# Redesigning a minibinder against a Streptomyces ADF-H domain-containing protein

The target was an ADF-H domain-containing protein from an unclassified Streptomyces.

Target sequence: MSNPFTVDDRCVEAFRELQADRYTNAVFYRLSESAGSCIVERLANLRHEDLLRGLPPDEPRIVAYDLAFATVDGVRQSKVLLILWLPSGTMPQSATLYRRAHAALGVLLEGSHLPLHVREIGELGYYDLVAFARRRRR

Starting binder: QLVVISNPSSGEARIEDENGTVYGTMTYEKKGTVTMTFTFGDTTITITYDNDDDDDDDDLFEYYFYAFLYLFEQFVLFVRSR

The two are predicted to dock like this:
């Protein structure tokens, strides 16, 4: 165990901005070039279609995404999804590092959030994510 | 001093020193819900979630398994820094 994996302090700070700032609904995370740390790539205010376009088709990412939806009764609410984007074809070593980073973020990011692994853009349909978020209410 | 020994095929993990003394373990059980139990020292952490969606269940298991490893690695670093 020569150099431990770290989560850059900005990762937690950016998540707090998502929670506090009406104009931020997404934080994109990636591993540093050495893969020794998880770092913030960018903060964004995305329409759902922009989330889909924002994911590199052949590179993994982690995205904290504030999904806004209505309940079956028409009441508005939101859920923060902690998305692990692992496109098929990702090298096994890279996939393992991103799974570790995803879980480490899950431990460190305070507040309610739901982990989700995504392997294809087709899994990110708006209504599919809403169904997912409603199932995890329990 | 301390190392993490994991068995990916069974989802079991042990935390050992150089002499093979076990300081922590993880086990799991799937019966309608998934229950994962992590034990190190006098501390036991239990995680439970529903087991009624095939893809989500495997992904959640991996998520919590790696969350445990992260917490344990932070514990080992803390012990070694003292």
């Amino acid at each position: 165990m020569s150099n431990p994996f770290t989560v850059d302090d900005r990762c937690v700070e950016a998540f707090r901005e998502l929670q506090a700032d009406r104009y931020t609904n997404a934080v994109f995370y990636r591993l540093s070039e050495s893969a020794g740390s998880c770092i913030v790539e960018r903060l964004a205010n995305l329409r759902h279609e922009d989330l889909l376009r924002g994911l590199p088709p052949d590179e993994p990412r982690i995205v904290a995404y504030d999904l806004a939806f209505a309940t079956v009764d028409g009441v508005r609410q939101s859920k923060v999804l902690l998305i692990l984007w692992l496109p098929s074809g990702t090298m096994p070593q890279s996939a393992t590092l991103y799974r570790r980073a995803h879980a480490a973020l899950g431990v460190l990011l305070e507040g309610s959030h739901l982990p989700l692994h995504v392997r294809e853009i087709g899994e990110l349909g708006y209504y599919d994510l809403v169904a997912f978020a409603r199932r995890r209410r329990r | 001093q301390l190392v993490v020994i994991s068995n990916p095929s069974s989802g079991e993990a042990r935390i050992e020193d150089e002499n093979g003394t076990v300081y922590g373990t993880m086990t799991y059980e799937k019966k309608g819900t998934v229950t994962m139990t992590f034990t190190f020292g006098d501390t036991t952490i239990t995680i439970t979630y529903d087991n009624d969606d095939d893809d989500d269940d495997d992904d959640l298991f991996e998520y919590y398994f790696y969350a445990f490893l992260y917490l344990f690695e932070q514990f080992v670093l803390f012990v070694r820094s003292r």

All structures and binding effects here were computed rather than measured, and they may be mistaken.

## The binder helix and the target's Arg99–Leu108 stretch

The first variant, L60G/E62F/Y66D, was predicted to be strongly deleterious. In the starting binder, Leu60 lay against target Arg136, Glu62 formed a salt bridge with target Arg99, and Tyr66 rested on Arg99 and Arg100. The variant could not be placed reliably, so its contacts were unknown. Losing a charge pair and a ring, while putting glycine into a helix, may all have contributed.

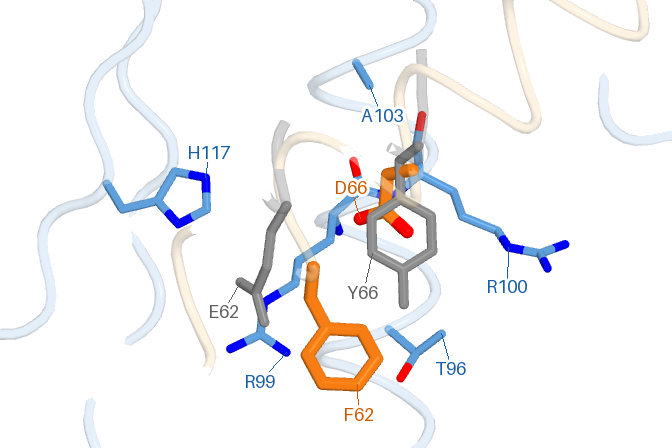
Y66D and E62F laid onto the starting pose near target Arg99 and Arg100, with old side chains gray, new ones orange and target residues blue. These views use one predicted model apiece and draw its polar contacts as dashes; some don't hold up in repeat predictions, and the text doesn't count them.

Predicted binding also fell sharply with D50Y/Y63Q/Y66W. Binder Asp50 had no stable contact, but Tyr63 had covered target His102, Ala103, Gly106 and Pro115. No dependable pose emerged. Glutamine probably covered that patch poorly, and tryptophan may have been too bulky at 66.

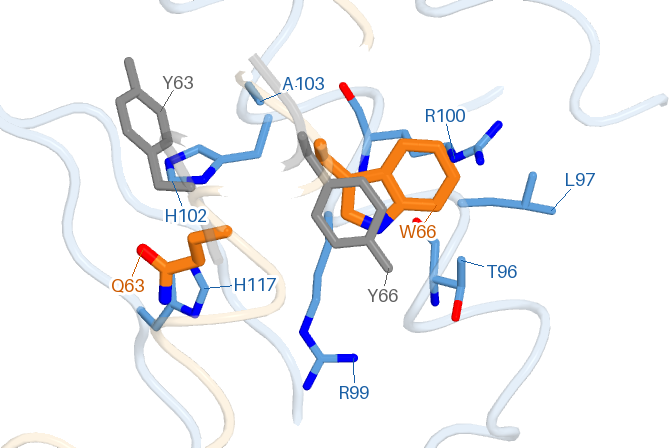
Y63Q and Y66W laid onto the starting pose near target Arg99, Arg100, His102 and Ala103.

L60M/Y66E/Y70N/V76I greatly reduced predicted binding and left the docking uncertain. Binder Tyr70 had sat on target Ala104, Val107 and Leu108, a nonpolar surface ill suited to asparagine. Glutamate at 66 might have paired with the target's arginines, but any such attraction evidently did not rescue the combination.

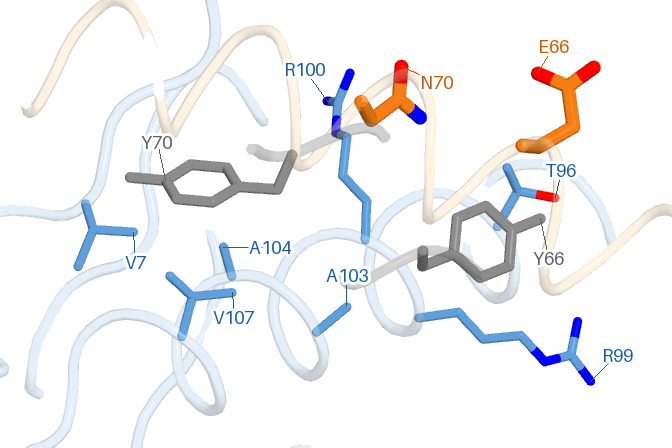
Y70N and Y66E near target Arg99, Arg100, Ala104 and Val107.

For D53Y/A67W/Q74V/R80V, the prediction was again strongly deleterious. Binder Ala67 had only grazed target Ala103 and Val107, Gln74 had brushed target Phe5, and the other two residues had no lasting contacts. Without a trustworthy pose the cause stayed open, though tryptophan at 67 may have held the helices apart.

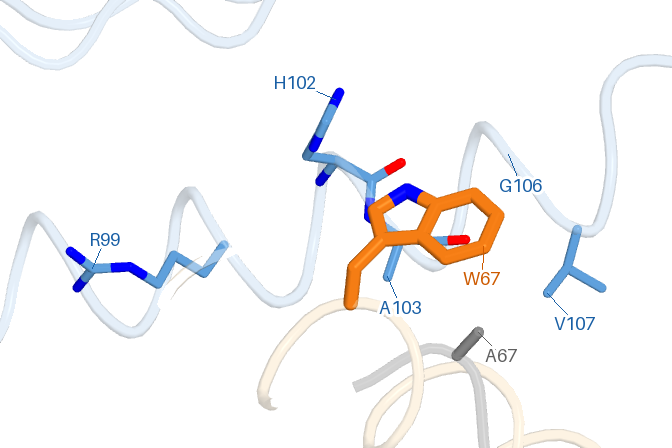
A67W laid onto the starting pose near target Ala103 and Val107.

E62P/Y70R/R80H was predicted to bind far more weakly, with no convincing complex. Proline removed the binder's charge partner for target Arg99 and probably strained the helix, while arginine at 70 brought a charge to a hydrophobic patch.

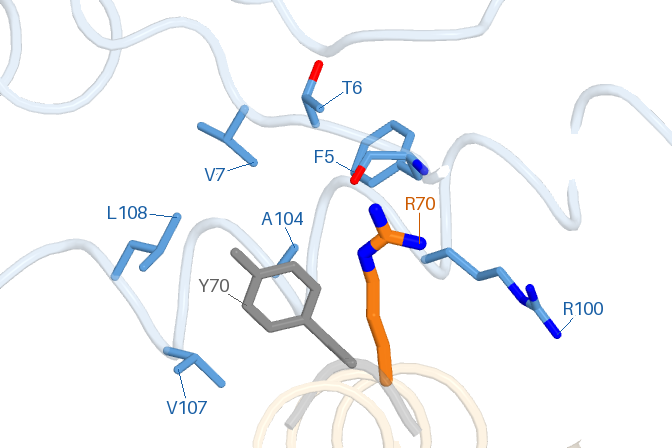
Y70R laid onto the starting pose near target Ala104, Val107 and Leu108.

With Y63I/Y66H/V76I, predicted binding was greatly reduced and the pose unresolved. Binder Val76 had no persistent target contact, so the tyrosines were the likelier explanation. Isoleucine lacked the broad face that had covered target His102 and Ala103, and histidine offered the arginines a smaller, more polar ring.

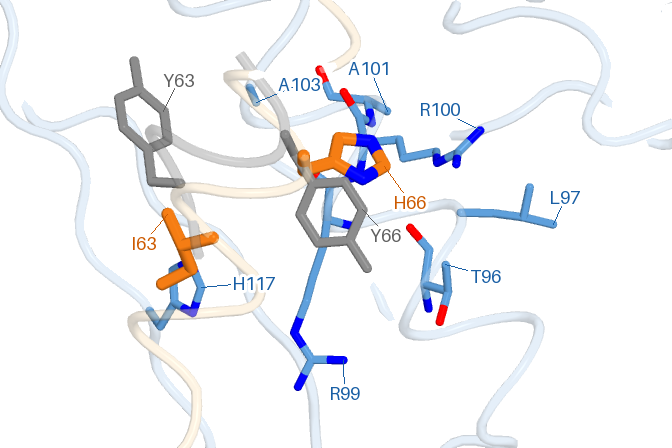
Y63I and Y66H laid onto the starting pose near target Arg99, Arg100 and Ala103.

## Binder Asp59 and the length of the helix

D59S/E62K/Y70R was predicted to be highly deleterious. Binder Asp59 had hydrogen-bonded to target His117 and formed a salt bridge with Arg119. The variant, which had no reliable placement, removed two acids and added two positive charges opposite an arginine-rich surface, making repulsion plausible.

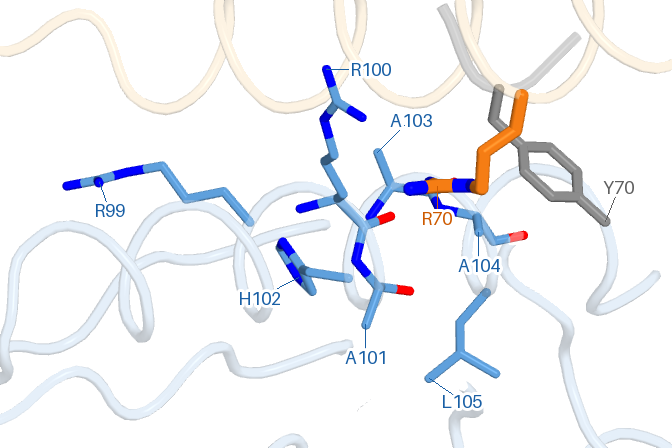
Y70R laid onto the starting pose near target Arg100, Ala103 and Ala104.

A large drop in predicted binding followed D59L/Y70M/L71F, and no clear pose was found. Leucine at 59 could not pair with target Arg119. The other substitutions stayed hydrophobic but reshaped the binder where Tyr70 and Leu71 had met target Val107, so fit may have mattered too.

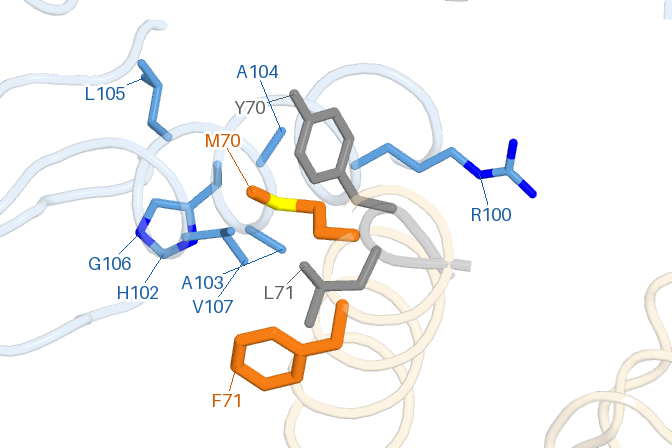
Y70M and L71F laid onto the starting pose near target Ala104 and Val107.

D59Q/Y70Q/V76I likewise left predicted binding much reduced and the complex ill defined. Glutamine could still hydrogen-bond, but it lacked both the charge that binder Asp59 had offered target Arg119 and the ring that Tyr70 had laid on Val107.

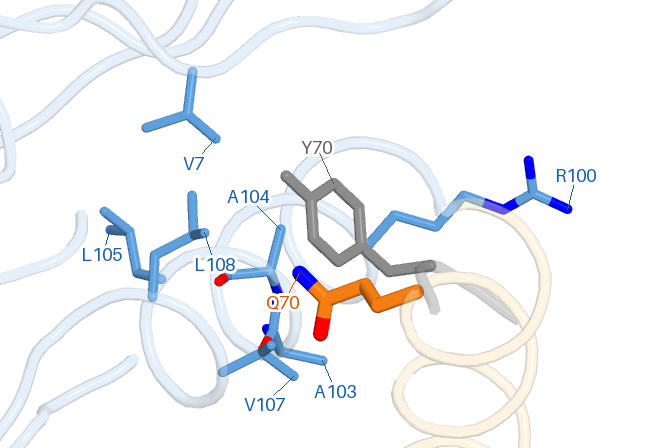
Y70Q laid onto the starting pose near target Ala104, Val107 and Leu108.

The combination D53Q/D59H/E62S/A67F was predicted to be severely deleterious. The helix tyrosines all remained, yet the binder found no settled position. The acids that had paired with target Arg99 and Arg119 were gone, and phenylalanine may have crowded the space at 67.

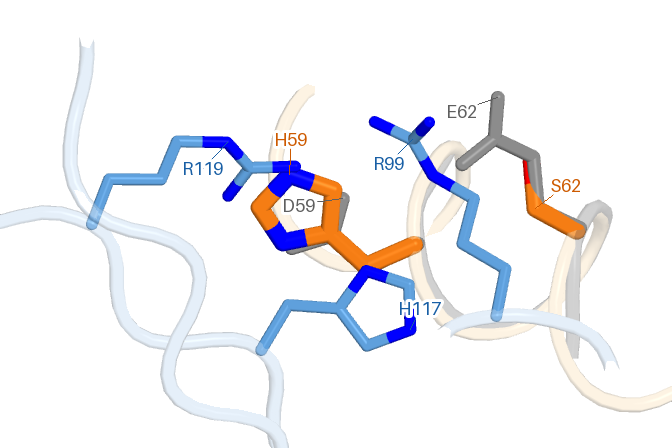
D59H and E62S laid onto the starting pose near target Arg99, His117 and Arg119.

Predicted binding was far lower for D50M/A67F/Y70M, which also lacked a credible pose. Here the binder's salt-bridging acids were retained, pointing tentatively to packing: added bulk beside target Ala103, loss of the ring over Val107, or both.

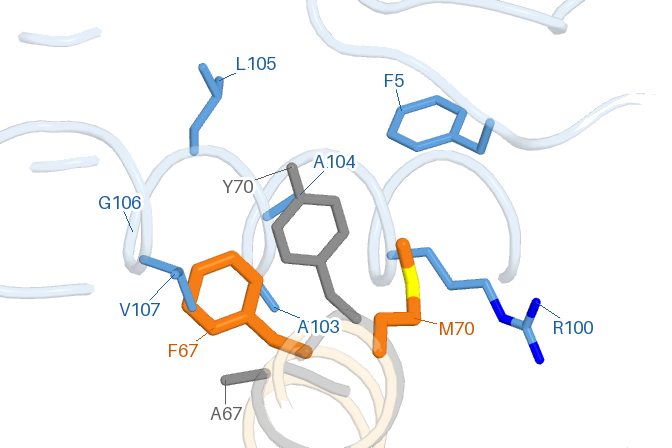
Y70M and A67F laid onto the starting pose near target Ala103, Ala104 and Val107.

L2V/D59N/Y70L was predicted to reduce binding drastically, and its docking was uncertain. Binder Leu2 had no steady role at the interface. Asparagine kept the size of Asp59 without its charge, and leucine kept hydrophobicity at 70 without the ring, suggesting that at least one of those features mattered.

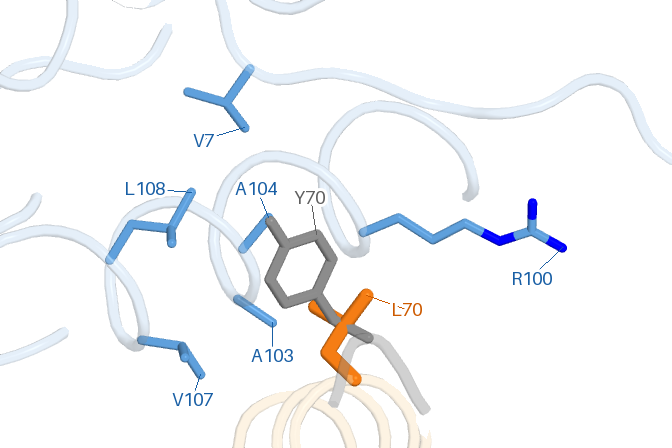
Y70L near target Ala104, Val107 and Leu108.

For E62W/Y63L/Y66Q/E73Y, predicted binding was again heavily reduced, with no secure pose. Binder Glu62 and Glu73 had formed salt bridges with target Arg99 and Arg100, respectively. New rings at those positions apparently could not compensate for losing both acids and two tyrosines. The starting design remained the current lead.

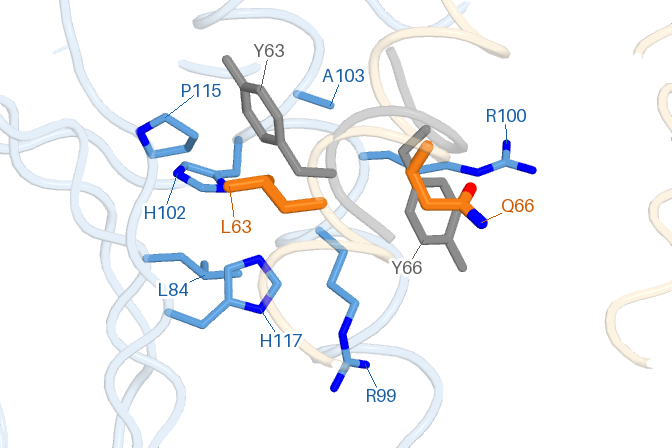
Y63L and Y66Q laid onto the starting pose near target Arg99, Arg100, His102 and Pro115.

## The binder loops and the target's C-terminal end

D50E/D52E/D53Y was predicted to be strongly beneficial and became the current lead. None of the three binder aspartates had held a stable target contact. Now Glu50 and Glu52 both formed salt bridges with target Arg137, Glu52 also lay against Arg136, and Tyr53 packed against Phe132 and Arg136. The pose shifted, and binder Asp59 lost its hydrogen bond to target His117.

The longer acids probably reached charges that aspartate could not, while the ring added buried surface. No substitution could be credited alone. D53Y had also appeared in the deleterious variant containing A67W, so it was no guarantee of improvement.

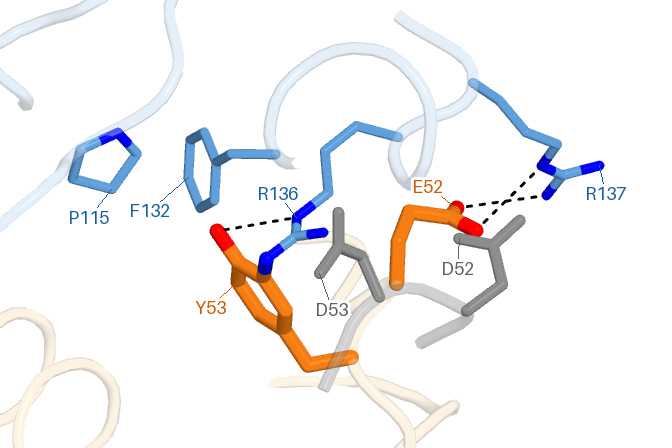
D53Y and D52E near target Phe132, Arg136 and Arg137, with the old binder laid onto the new pose.

Added to that lead, S6K/N7D/K31N/R82Q improved predicted binding further and was carried forward. Binder Asn31 just reached target Arg137, the other three positions stayed without stable contacts, and Glu62 lost its salt bridge to target Arg99. These contacts did not explain the gain, although a less positive binder may have suited this basic surface.

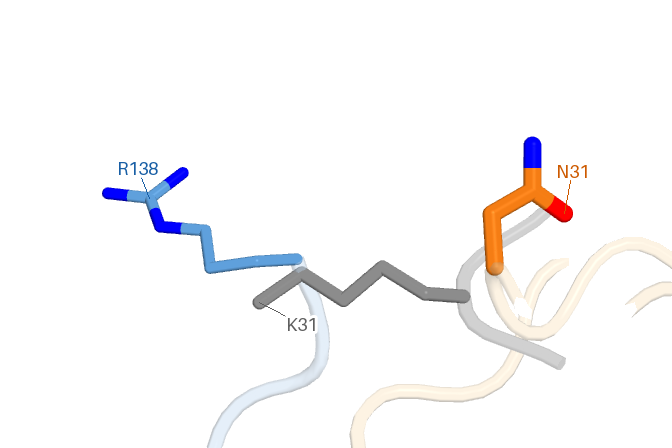
K31N near target Arg138.

E52D/D54E/E62I/Y66F was predicted to be neutral, so the current lead was kept. In that lead, binder Glu52 had a salt bridge with target Lys79 and a backbone-to-backbone hydrogen bond with Arg137. The shorter Asp52 only skimmed target residues 135–137. Binder Glu54 and Ile62, at positions previously without steady contacts, lightly touched target Arg135/Arg136 and Arg99, respectively. Phe66 preserved the tyrosine's packing on target Thr96, Arg99 and Arg100, suggesting that the ring mattered more than its hydroxyl. Small gains and losses may have cancelled.

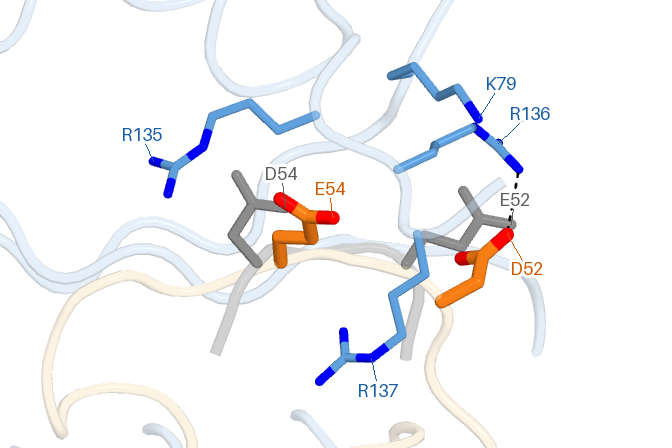
E52D and D54E near target Lys79, Arg135, Arg136 and Arg137.

## The complete interface

The best design combined D50E/D52E/D53Y with S6K/N7D/K31N/R82Q. It had a confidently modelled interface and much better predicted binding than the start.

Final binder: QLVVIKDPSSGEARIEDENGTVYGTMTYEKNGTVTMTFTFGDTTITITYENEYDDDDDDLFEYYFYAFLYLFEQFVLFVRSQ

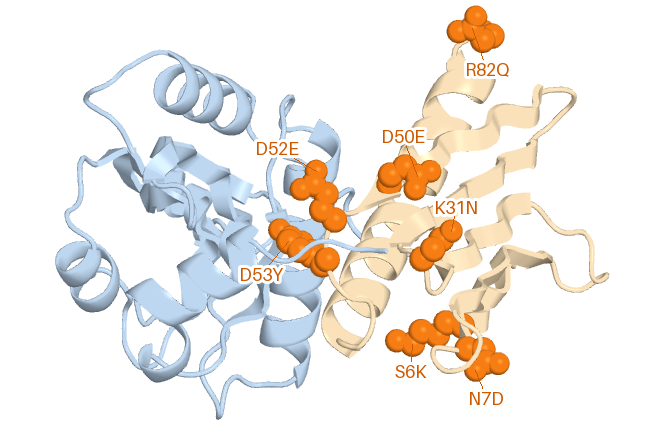
The final complex, with the target pale blue, the binder pale orange and side chains that differ from the start shown as orange spheres.

The predictions favored an aromatic helix face on the binder: Tyr63 against target His102, Ala103 and Pro115; tyrosine or phenylalanine at 66 against Thr96, Arg99 and Arg100; and Tyr70 against Ala104, Val107 and Leu108. Binder Leu71 added packing on Val107, and position 67 seemed best kept small.

Beside that face, the predictions favored acids opposite the target's basic residues, with binder Asp59 at Arg119 and Glu52 at Lys79, although Asp52 was tolerated in one combination. The binder loop also supplied an aromatic contact, with Tyr53 finally resting on target Leu114, Pro115 and Phe132. The salt bridge from binder Glu62 appeared dispensable once the loop was engaged.

The predictions disfavored nonaromatic replacements for the helix tyrosines, histidine or tryptophan at 66, bulk at 67, loss of charge at 59, and proline or added positive charge along the binding helix. Because every variant combined substitutions, each of these preferences remained an inference.